# Nanobody variants against an Enterococcus LexA repressor DNA-binding domain-containing protein

The binder covers a mostly helical surface of its target, a LexA repressor DNA-binding domain-containing protein from Enterococcus. The patch includes the end of one helix, the loop after it and charged side chains on neighbouring helices.

Target sequence: MSKINNQRLETVLLYIDKFIKEHDYPPTIRQISKNTGIPSTSTVSAYLWQLKAMNLLKIEPGAFRTIRMTESGRDRVKELKCS

Starting nanobody: QVQLVESGGGLVQPGGSLRLSCAASGFSFSSYRNYAEGWFRQAPGQGLEAVAAININIGSTYYADSVKGRFTISRDNSKNTLYLQMNSLRAEDTAVYYCAAFGFRRGSTLSADNYWGQGTLVTVSS

Co-folded model of the target and the binder:
Amino acid sequence: MSKINNQRLETVLLYIDKFIKEHDYPPTIRQISKNTGIPSTSTVSAYLWQLKAMNLLKIEPGAFRTIRMTESGRDRVKELKCS
Amino acid sequence: QVQLVESGGGLVQPGGSLRLSCAASGFSFSSYRNYAEGWFRQAPGQGLEAVAAININIGSTYYADSVKGRFTISRDNSKNTLYLQMNSLRAEDTAVYYCAAFGFRRGSTLSADNYWGQGTLVTVSS
Repeated sequence: MSKINNQRLETVLLYIDKFIKEHDYPPTIRQISKNTGIPSTSTVSAYLWQLKAMNLLKIEPGAFRTIRMTESGRDRVKELKCS
Repeated sequence: QVQLVESGGGLVQPGGSLRLSCAASGFSFSSYRNYAEGWFRQAPGQGLEAVAAININIGSTYYADSVKGRFTISRDNSKNTLYLQMNSLRAEDTAVYYCAAFGFRRGSTLSADNYWGQGTLVTVSS
């Protein structure tokens, strides 16, 4: 719940956007963990929960393989890449 | 300065009910583009668990599977207060409950704002 956690939240968002654009399906929690440097899948799940609550992602109940970007999520990615 | 103050915790028997409140002050949520408030809990010796959240901008609510059908999150925007109605309480609901606010300010590329309350203890015991 620190400033460092906020930076990782944005890293997770950016990775998900990139992965979906490259593959046309979302990454697994394990893939997110490996490619963002977050060693715990439970910690990745907590970040996904926060991104969902902020309406940056849509995730169907009980199924992380349904992750998709919202319009707000795509807008935030554009902001992060332009700063 | 931003401040979140929880209240309403206490001791309750299994099957009972409690209502938690979180009064927020020192900011306007209209300054945020992607703003949510939520409840998180931590049982002794356990990690932090998300319980419920509400996105203020679009009105969506979110619940952990373990609390669906028993807990209801709501917000009174005129009082700037978040609520968690907890019904059918079980021993496993025993935890310190924290309210949190998190979001991105309009027109900012800075990291998300995160604010946390001090926590309120809920004990569910016979």

Numbering is sequential along each chain, not by an antibody scheme. Initially, the binder's CDR2 loop lies against target Trp49, Lys52, Ala53 and Asn55, CDR1 meets target Met54 and Leu56, and CDR3 reaches target Asn6, Glu10 and Arg76. All structures and outcomes here come from computation, not from measurement.

Each variant makes two swaps in the working design, the best binder so far, and the swaps are kept only if the prediction improves.

1. What do F104R and T109M do to binding? They are predicted to weaken it. In CDR3, Phe104 rests against target Glu10, Met54, Leu56 and Arg76, and Thr109 against target Ser83. The variant cannot be placed reliably, so its contacts are unknown, though arginine may be unwelcome beside the target's positive Arg76.

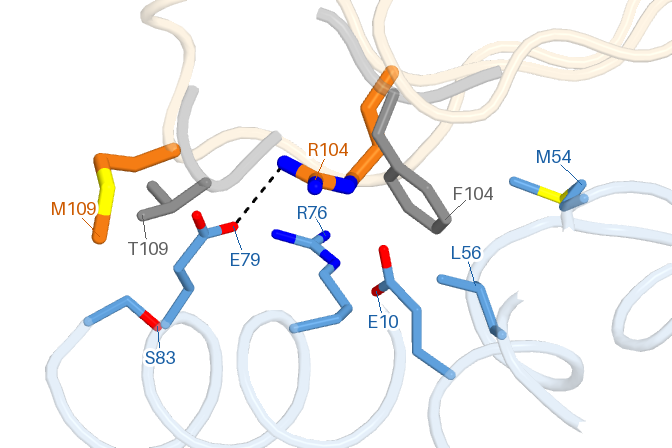
F104R and T109M, with old side chains gray, new ones orange, and target residues including Glu10, Met54, Arg76 and Ser83 blue. Dashes in these pictures mark polar contacts in a single prediction; the text goes by what most predictions agree on, which may be fewer bonds.

2. Is the R105Y, L110Y variant worth synthesizing for tighter binding? Probably not; predicted binding looks unchanged. Binder position 105 makes no lasting contact with either side chain. Position 110 hydrogen-bonds to target Arg76 through its backbone, which tyrosine supplies just as leucine does.

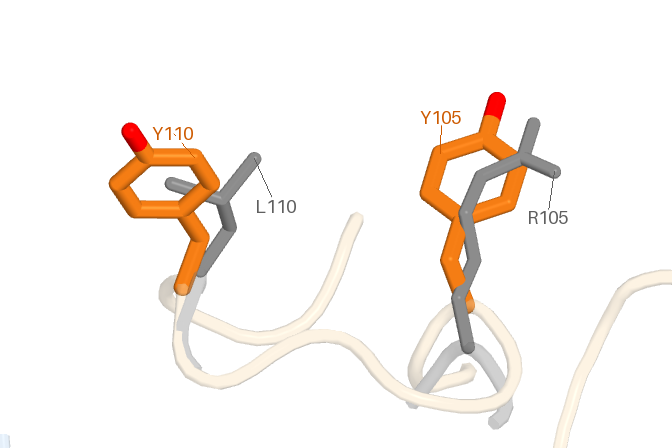
L110Y and R105Y, with no target residue near enough to draw.

3. Suppose F104V and L110E were present: would this be a poorer binder? No, a better one is predicted, and it becomes the working design. Of phenylalanine's four partners, Val104 keeps only target Arg76, to which Glu110 retains the backbone bond. Binder Asn34 gains packing against target Met54, and binder Ser111 against target Asn6, while binder Asn114 loses its hydrogen bond to Asn6. Less bulk at 104 or a negative charge near Arg76 could each help.

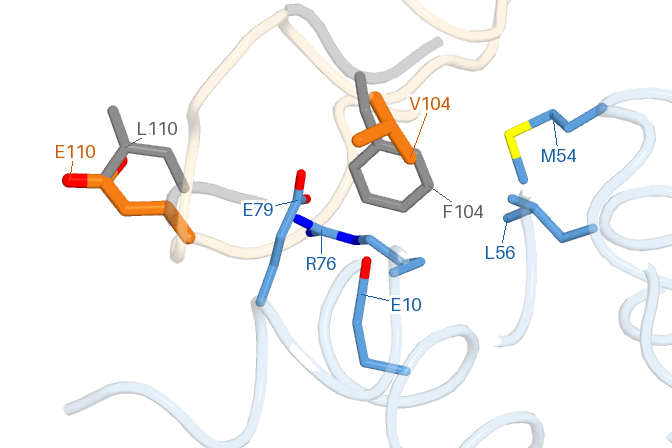
F104V and L110E beside target Glu10, Met54, Leu56, Arg76 and Glu79.

4. Does the V104F, D113E variant bind more tightly or more loosely than the working design? More loosely, in the model. Phe104 regains target Glu10, Met54 and Leu56, but binder Ser111 loses its packing against target Asn6, which position 113 only grazes before and after. More contact need not mean a better fit: the ring may crowd CDR3, although D113E could also be responsible.

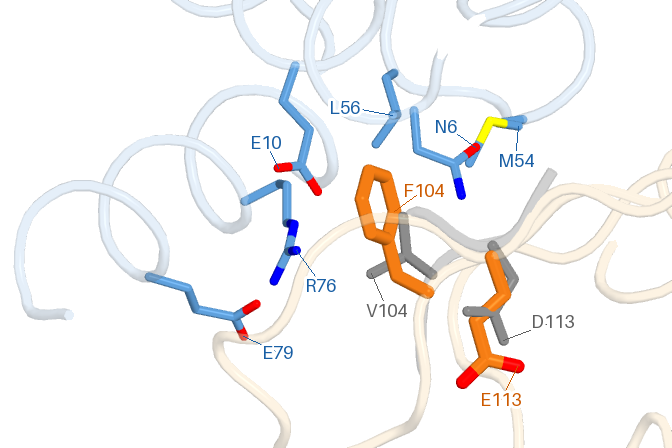
V104F and D113E beside target Asn6, Glu10, Met54, Leu56 and Arg76.

5. Does the S60I, D113V variant bind less or more avidly? More avidly, by prediction, and both swaps carry forward. Position 60 in CDR2 has no steady partner either way, and Val113 brushes target Asn6 as aspartate does. Binder Asn34 picks up target Leu56, while binder Ala36 leaves target Met54. These small shifts do not clearly explain the gain.

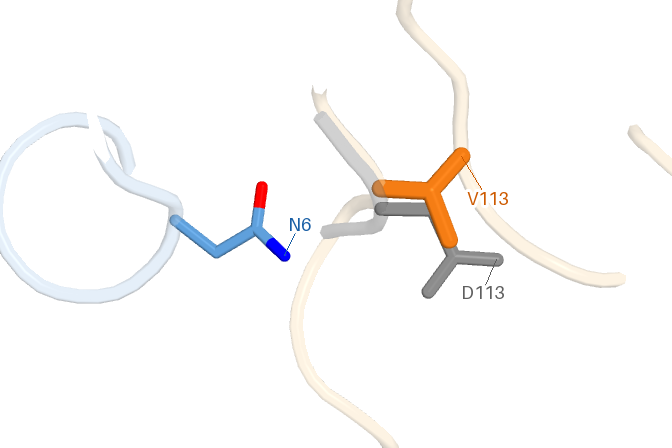
D113V beside target Asn6.

6. What do N34T and S108R do to binding? They weaken it in the model. Asn34 in CDR1 hydrogen-bonds to the backbone of target Met54 and nestles against Met54 and Leu56. Threonine keeps the bond but loses the packing, perhaps because it is shorter. In CDR3, Arg108 gives up serine's faint contact with target Arg76 and Glu79.

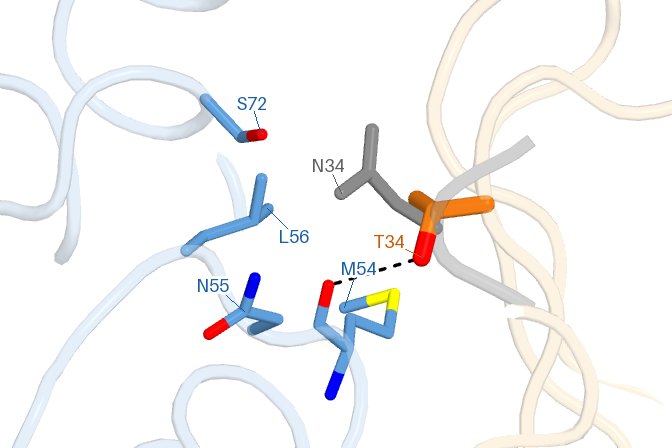
N34T beside target Met54, Asn55, Leu56 and Ser72.

7. Is the N34V, S111P variant worth making for a tighter grip? No, it is predicted to bind far worse. Val34 still touches target Met54, but its side chain cannot hydrogen-bond. Binder position 111 moves from target Asn6 to Glu10, and a little packing appears elsewhere. The lost bond is a plausible cause, though proline may also constrain CDR3.

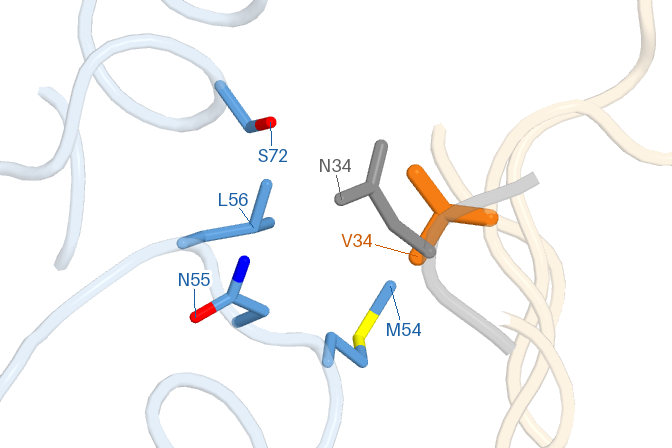
N34V beside target Met54, Asn55, Leu56 and Ser72.

8. Suppose N34I and S111R were present: would the binder be poorer? Yes, it is expected to be much poorer. No dependable arrangement of the complex emerges. Isoleucine, like valine, lacks the amide that binder Asn34 offers the target backbone, and Arg111 puts a long, charged chain where serine meets target Asn6.

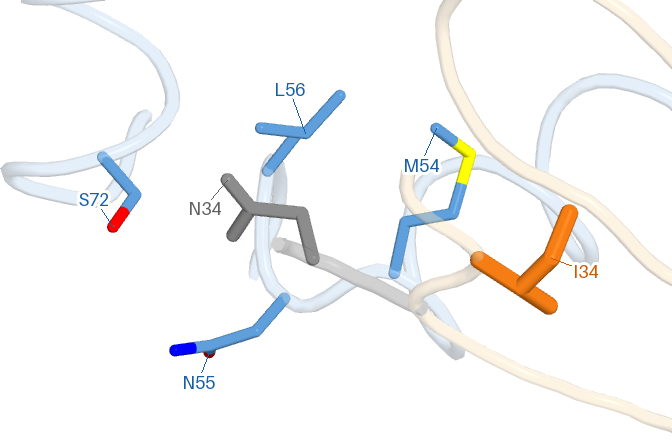
N34I, laid onto the earlier design's pose, beside target Met54, Asn55, Leu56 and Ser72.

9. Would A53I with F102N hold the target more tightly or more loosely? Far more loosely, the model suggests, and it finds no clear placement. In the working design, binder Ala53 sits against target Trp49, and binder Phe102 covers target Gln50, Ala53 and Met54. Isoleucine may crowd the tryptophan, while small, polar asparagine probably cannot replace the ring on this largely nonpolar patch.

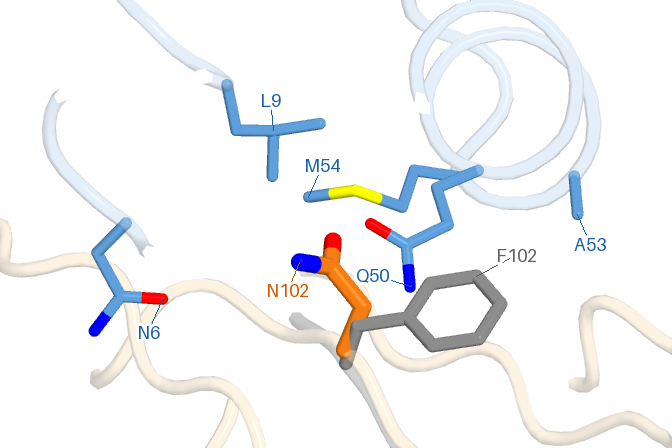
F102N, laid onto the earlier design's pose, beside target Asn6, Leu9, Gln50, Ala53 and Met54.

10. Does the Y62I, S111Q variant bind less or more avidly? About equally, as computed. Ile62 in CDR2 keeps tyrosine's contacts with target Trp49, Lys52 and Ala53, suggesting that nonpolar bulk suffices there. Gln111 trades serine's packing against target Asn6 for glancing contact with Glu10 and Arg76.

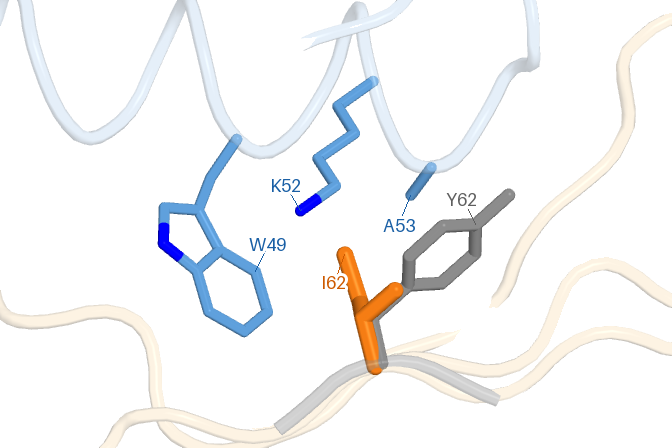
Y62I beside target Trp49, Lys52 and Ala53.

11. What do N34I and Y62F do to binding? They weaken predicted binding greatly and leave the binder's position uncertain. Phe62 preserves the ring that faces target Trp49, and even isoleucine seems tolerated there. Suspicion therefore falls on losing the bond from binder Asn34 to target Met54, though N34I is not tested alone.

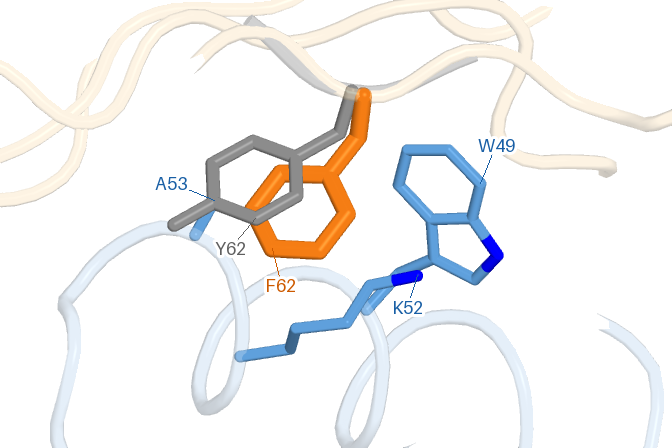
Y62F, laid onto the earlier design's pose, beside target Trp49, Lys52 and Ala53.

12. Is the F102S, A112Q variant worth synthesizing? No, far weaker binding is expected, with no trustworthy structure. Serine removes the binder's ring from target Gln50, Ala53 and Met54, echoing variant 9. Binder Ala112 bonds through its backbone to target Asn6 and Glu10, a close approach that the larger glutamine might disturb.

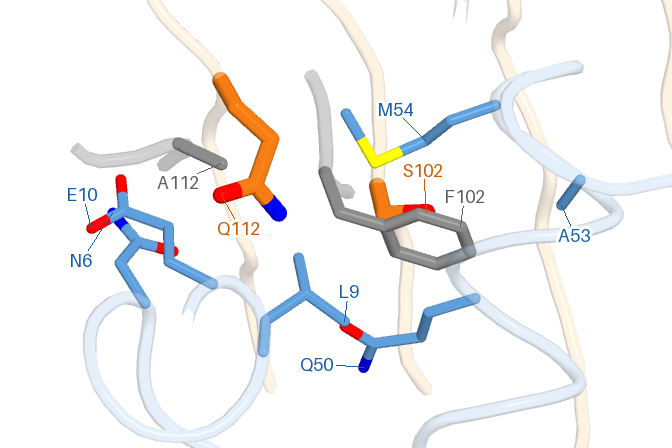
A112Q and F102S beside target Asn6, Glu10, Gln50, Ala53 and Met54.

13. Suppose I58L and V113D were present: would binding suffer? No, it is predicted to be about as good as before. Leu58 in CDR2 leans on target Asn55 just as the similarly sized isoleucine does. Asp113, like valine, only skims target Asn6, and binder Ala36 regains target Met54. The working design keeps Ile58 and Val113.

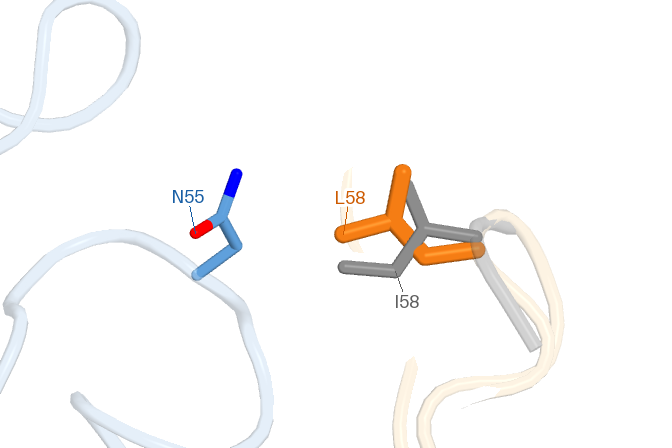
I58L beside target Asn55.

14. Does the N34M, N114L variant bind more tightly or more loosely? Much more loosely, by prediction, and its contacts cannot be assigned. In the working design, Asn114 hydrogen-bonds to target Gln50 and, through its backbone, to target Asn6. Both swaps replace a hydrogen-bonding amide with a nonpolar side chain, so either could account for the drop.

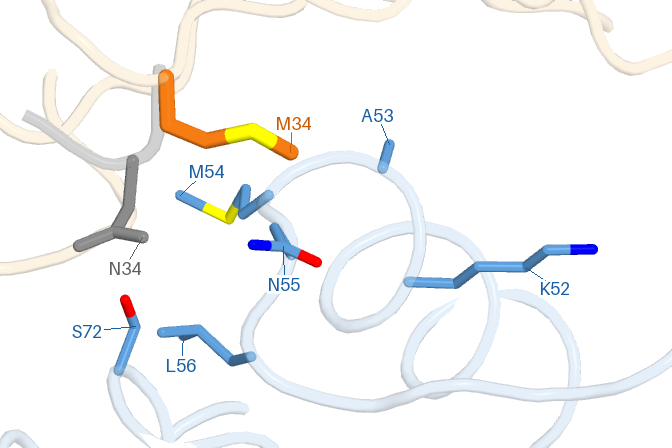
N34M beside target residues including Ala53, Met54, Asn55 and Leu56.

15. Would I58G with E110F bind less or more avidly? Less avidly, in the model. Gly58 has no side chain to rest on target Asn55. Phe110 keeps the backbone bond to target Arg76 and adds packing against Glu79, while binder Ala112 gains packing against target Asn6. Position 110 appears to accept a ring in variant 2, making glycine the likelier cause, though losing glutamate's charge may also matter.

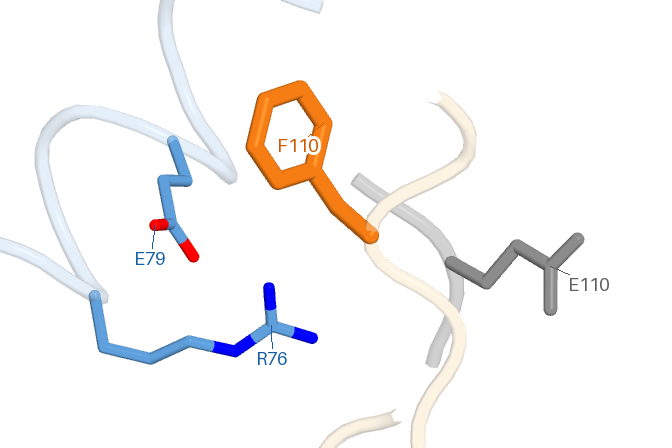
E110F beside target Arg76 and Glu79.

16. What do N55R and I58S do to binding? They are computed to weaken it. Binder Arg55 keeps asparagine's bond to the backbone of target Ala53 and reaches target Asn55, which Ser58 no longer holds. Binder Leu48 gains target Ser42 and Ala46, and binder Ala112 gains target Leu9. However, Ala112 loses its bond to target Asn6, and binder Asn34 leaves target Leu56. Shrinking position 58 may again be costly.

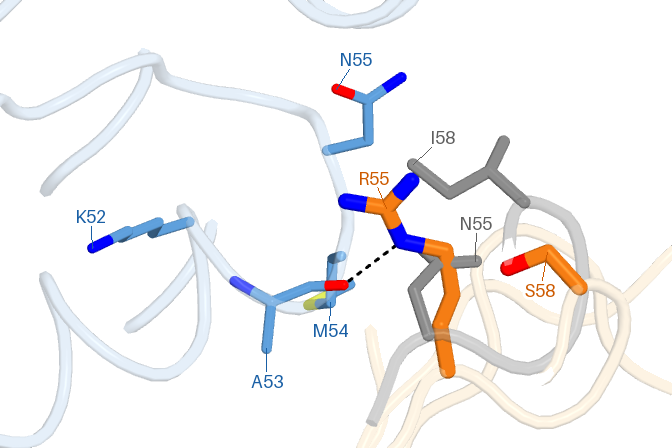
N55R and I58S beside target Lys52, Ala53, Met54 and Asn55.

17. Is the V104M, G107S variant worth making for tighter binding? Yes, it is predicted to bind better, and both swaps are kept. Met104 holds valine's contact with target Arg76 and extends to target Leu56, which binder Asn34 releases. A flexible chain may fit here more easily than a rigid ring. Binder Leu48 gains target Ser42 and Ala46, and binder Ser108 settles against target Glu79. Ser107, like glycine, has no steady partner, but could contribute by shaping CDR3.

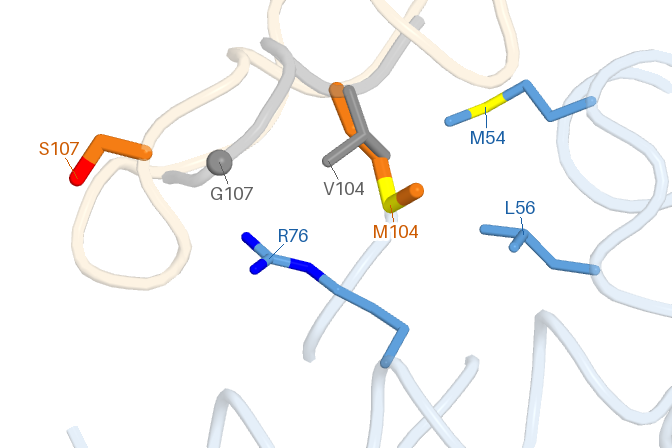
V104M and G107S beside target Met54, Leu56 and Arg76.

Variant 17 is the best design overall, with predicted binding far better than the start. It carries S60I, F104M, G107S, L110E and D113V, and its interface is modelled with confidence.

Final sequence: QVQLVESGGGLVQPGGSLRLSCAASGFSFSSYRNYAEGWFRQAPGQGLEAVAAININIGITYYADSVKGRFTISRDNSKNTLYLQMNSLRAEDTAVYYCAAFGMRRSSTESAVNYWGQGTLVTVSS

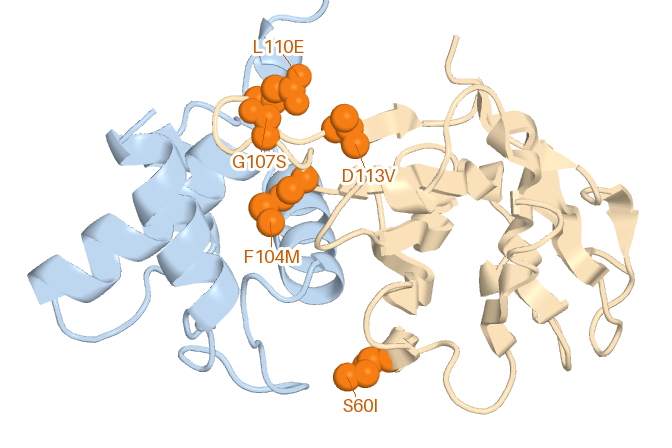
The whole final complex, with the target pale blue, the binder pale orange and side chains that differ from the start as orange spheres.

What does this target want from a binder? Because the swaps come in pairs, each preference is an inference. The predictions most strongly favor keeping Asn34, bonded to the backbone of target Met54, and Phe102, spread over target Gln50, Ala53 and Met54. Every variant with a nonpolar residue at 34 or a small polar one at 102 fares far worse.

Around that core, they favor isoleucine or leucine at 58 against target Asn55, tyrosine or isoleucine at 62 and a small residue at 53 against target Trp49, and Asn114 bonded to target Gln50. At 104 they lean toward methionine or valine. Position 110 holds target Arg76 through its backbone and seems more tolerant, with glutamate in the best design. Beyond protecting 34 and 102, the predictions favor avoiding glycine or serine at 58 and arginine or phenylalanine at 104.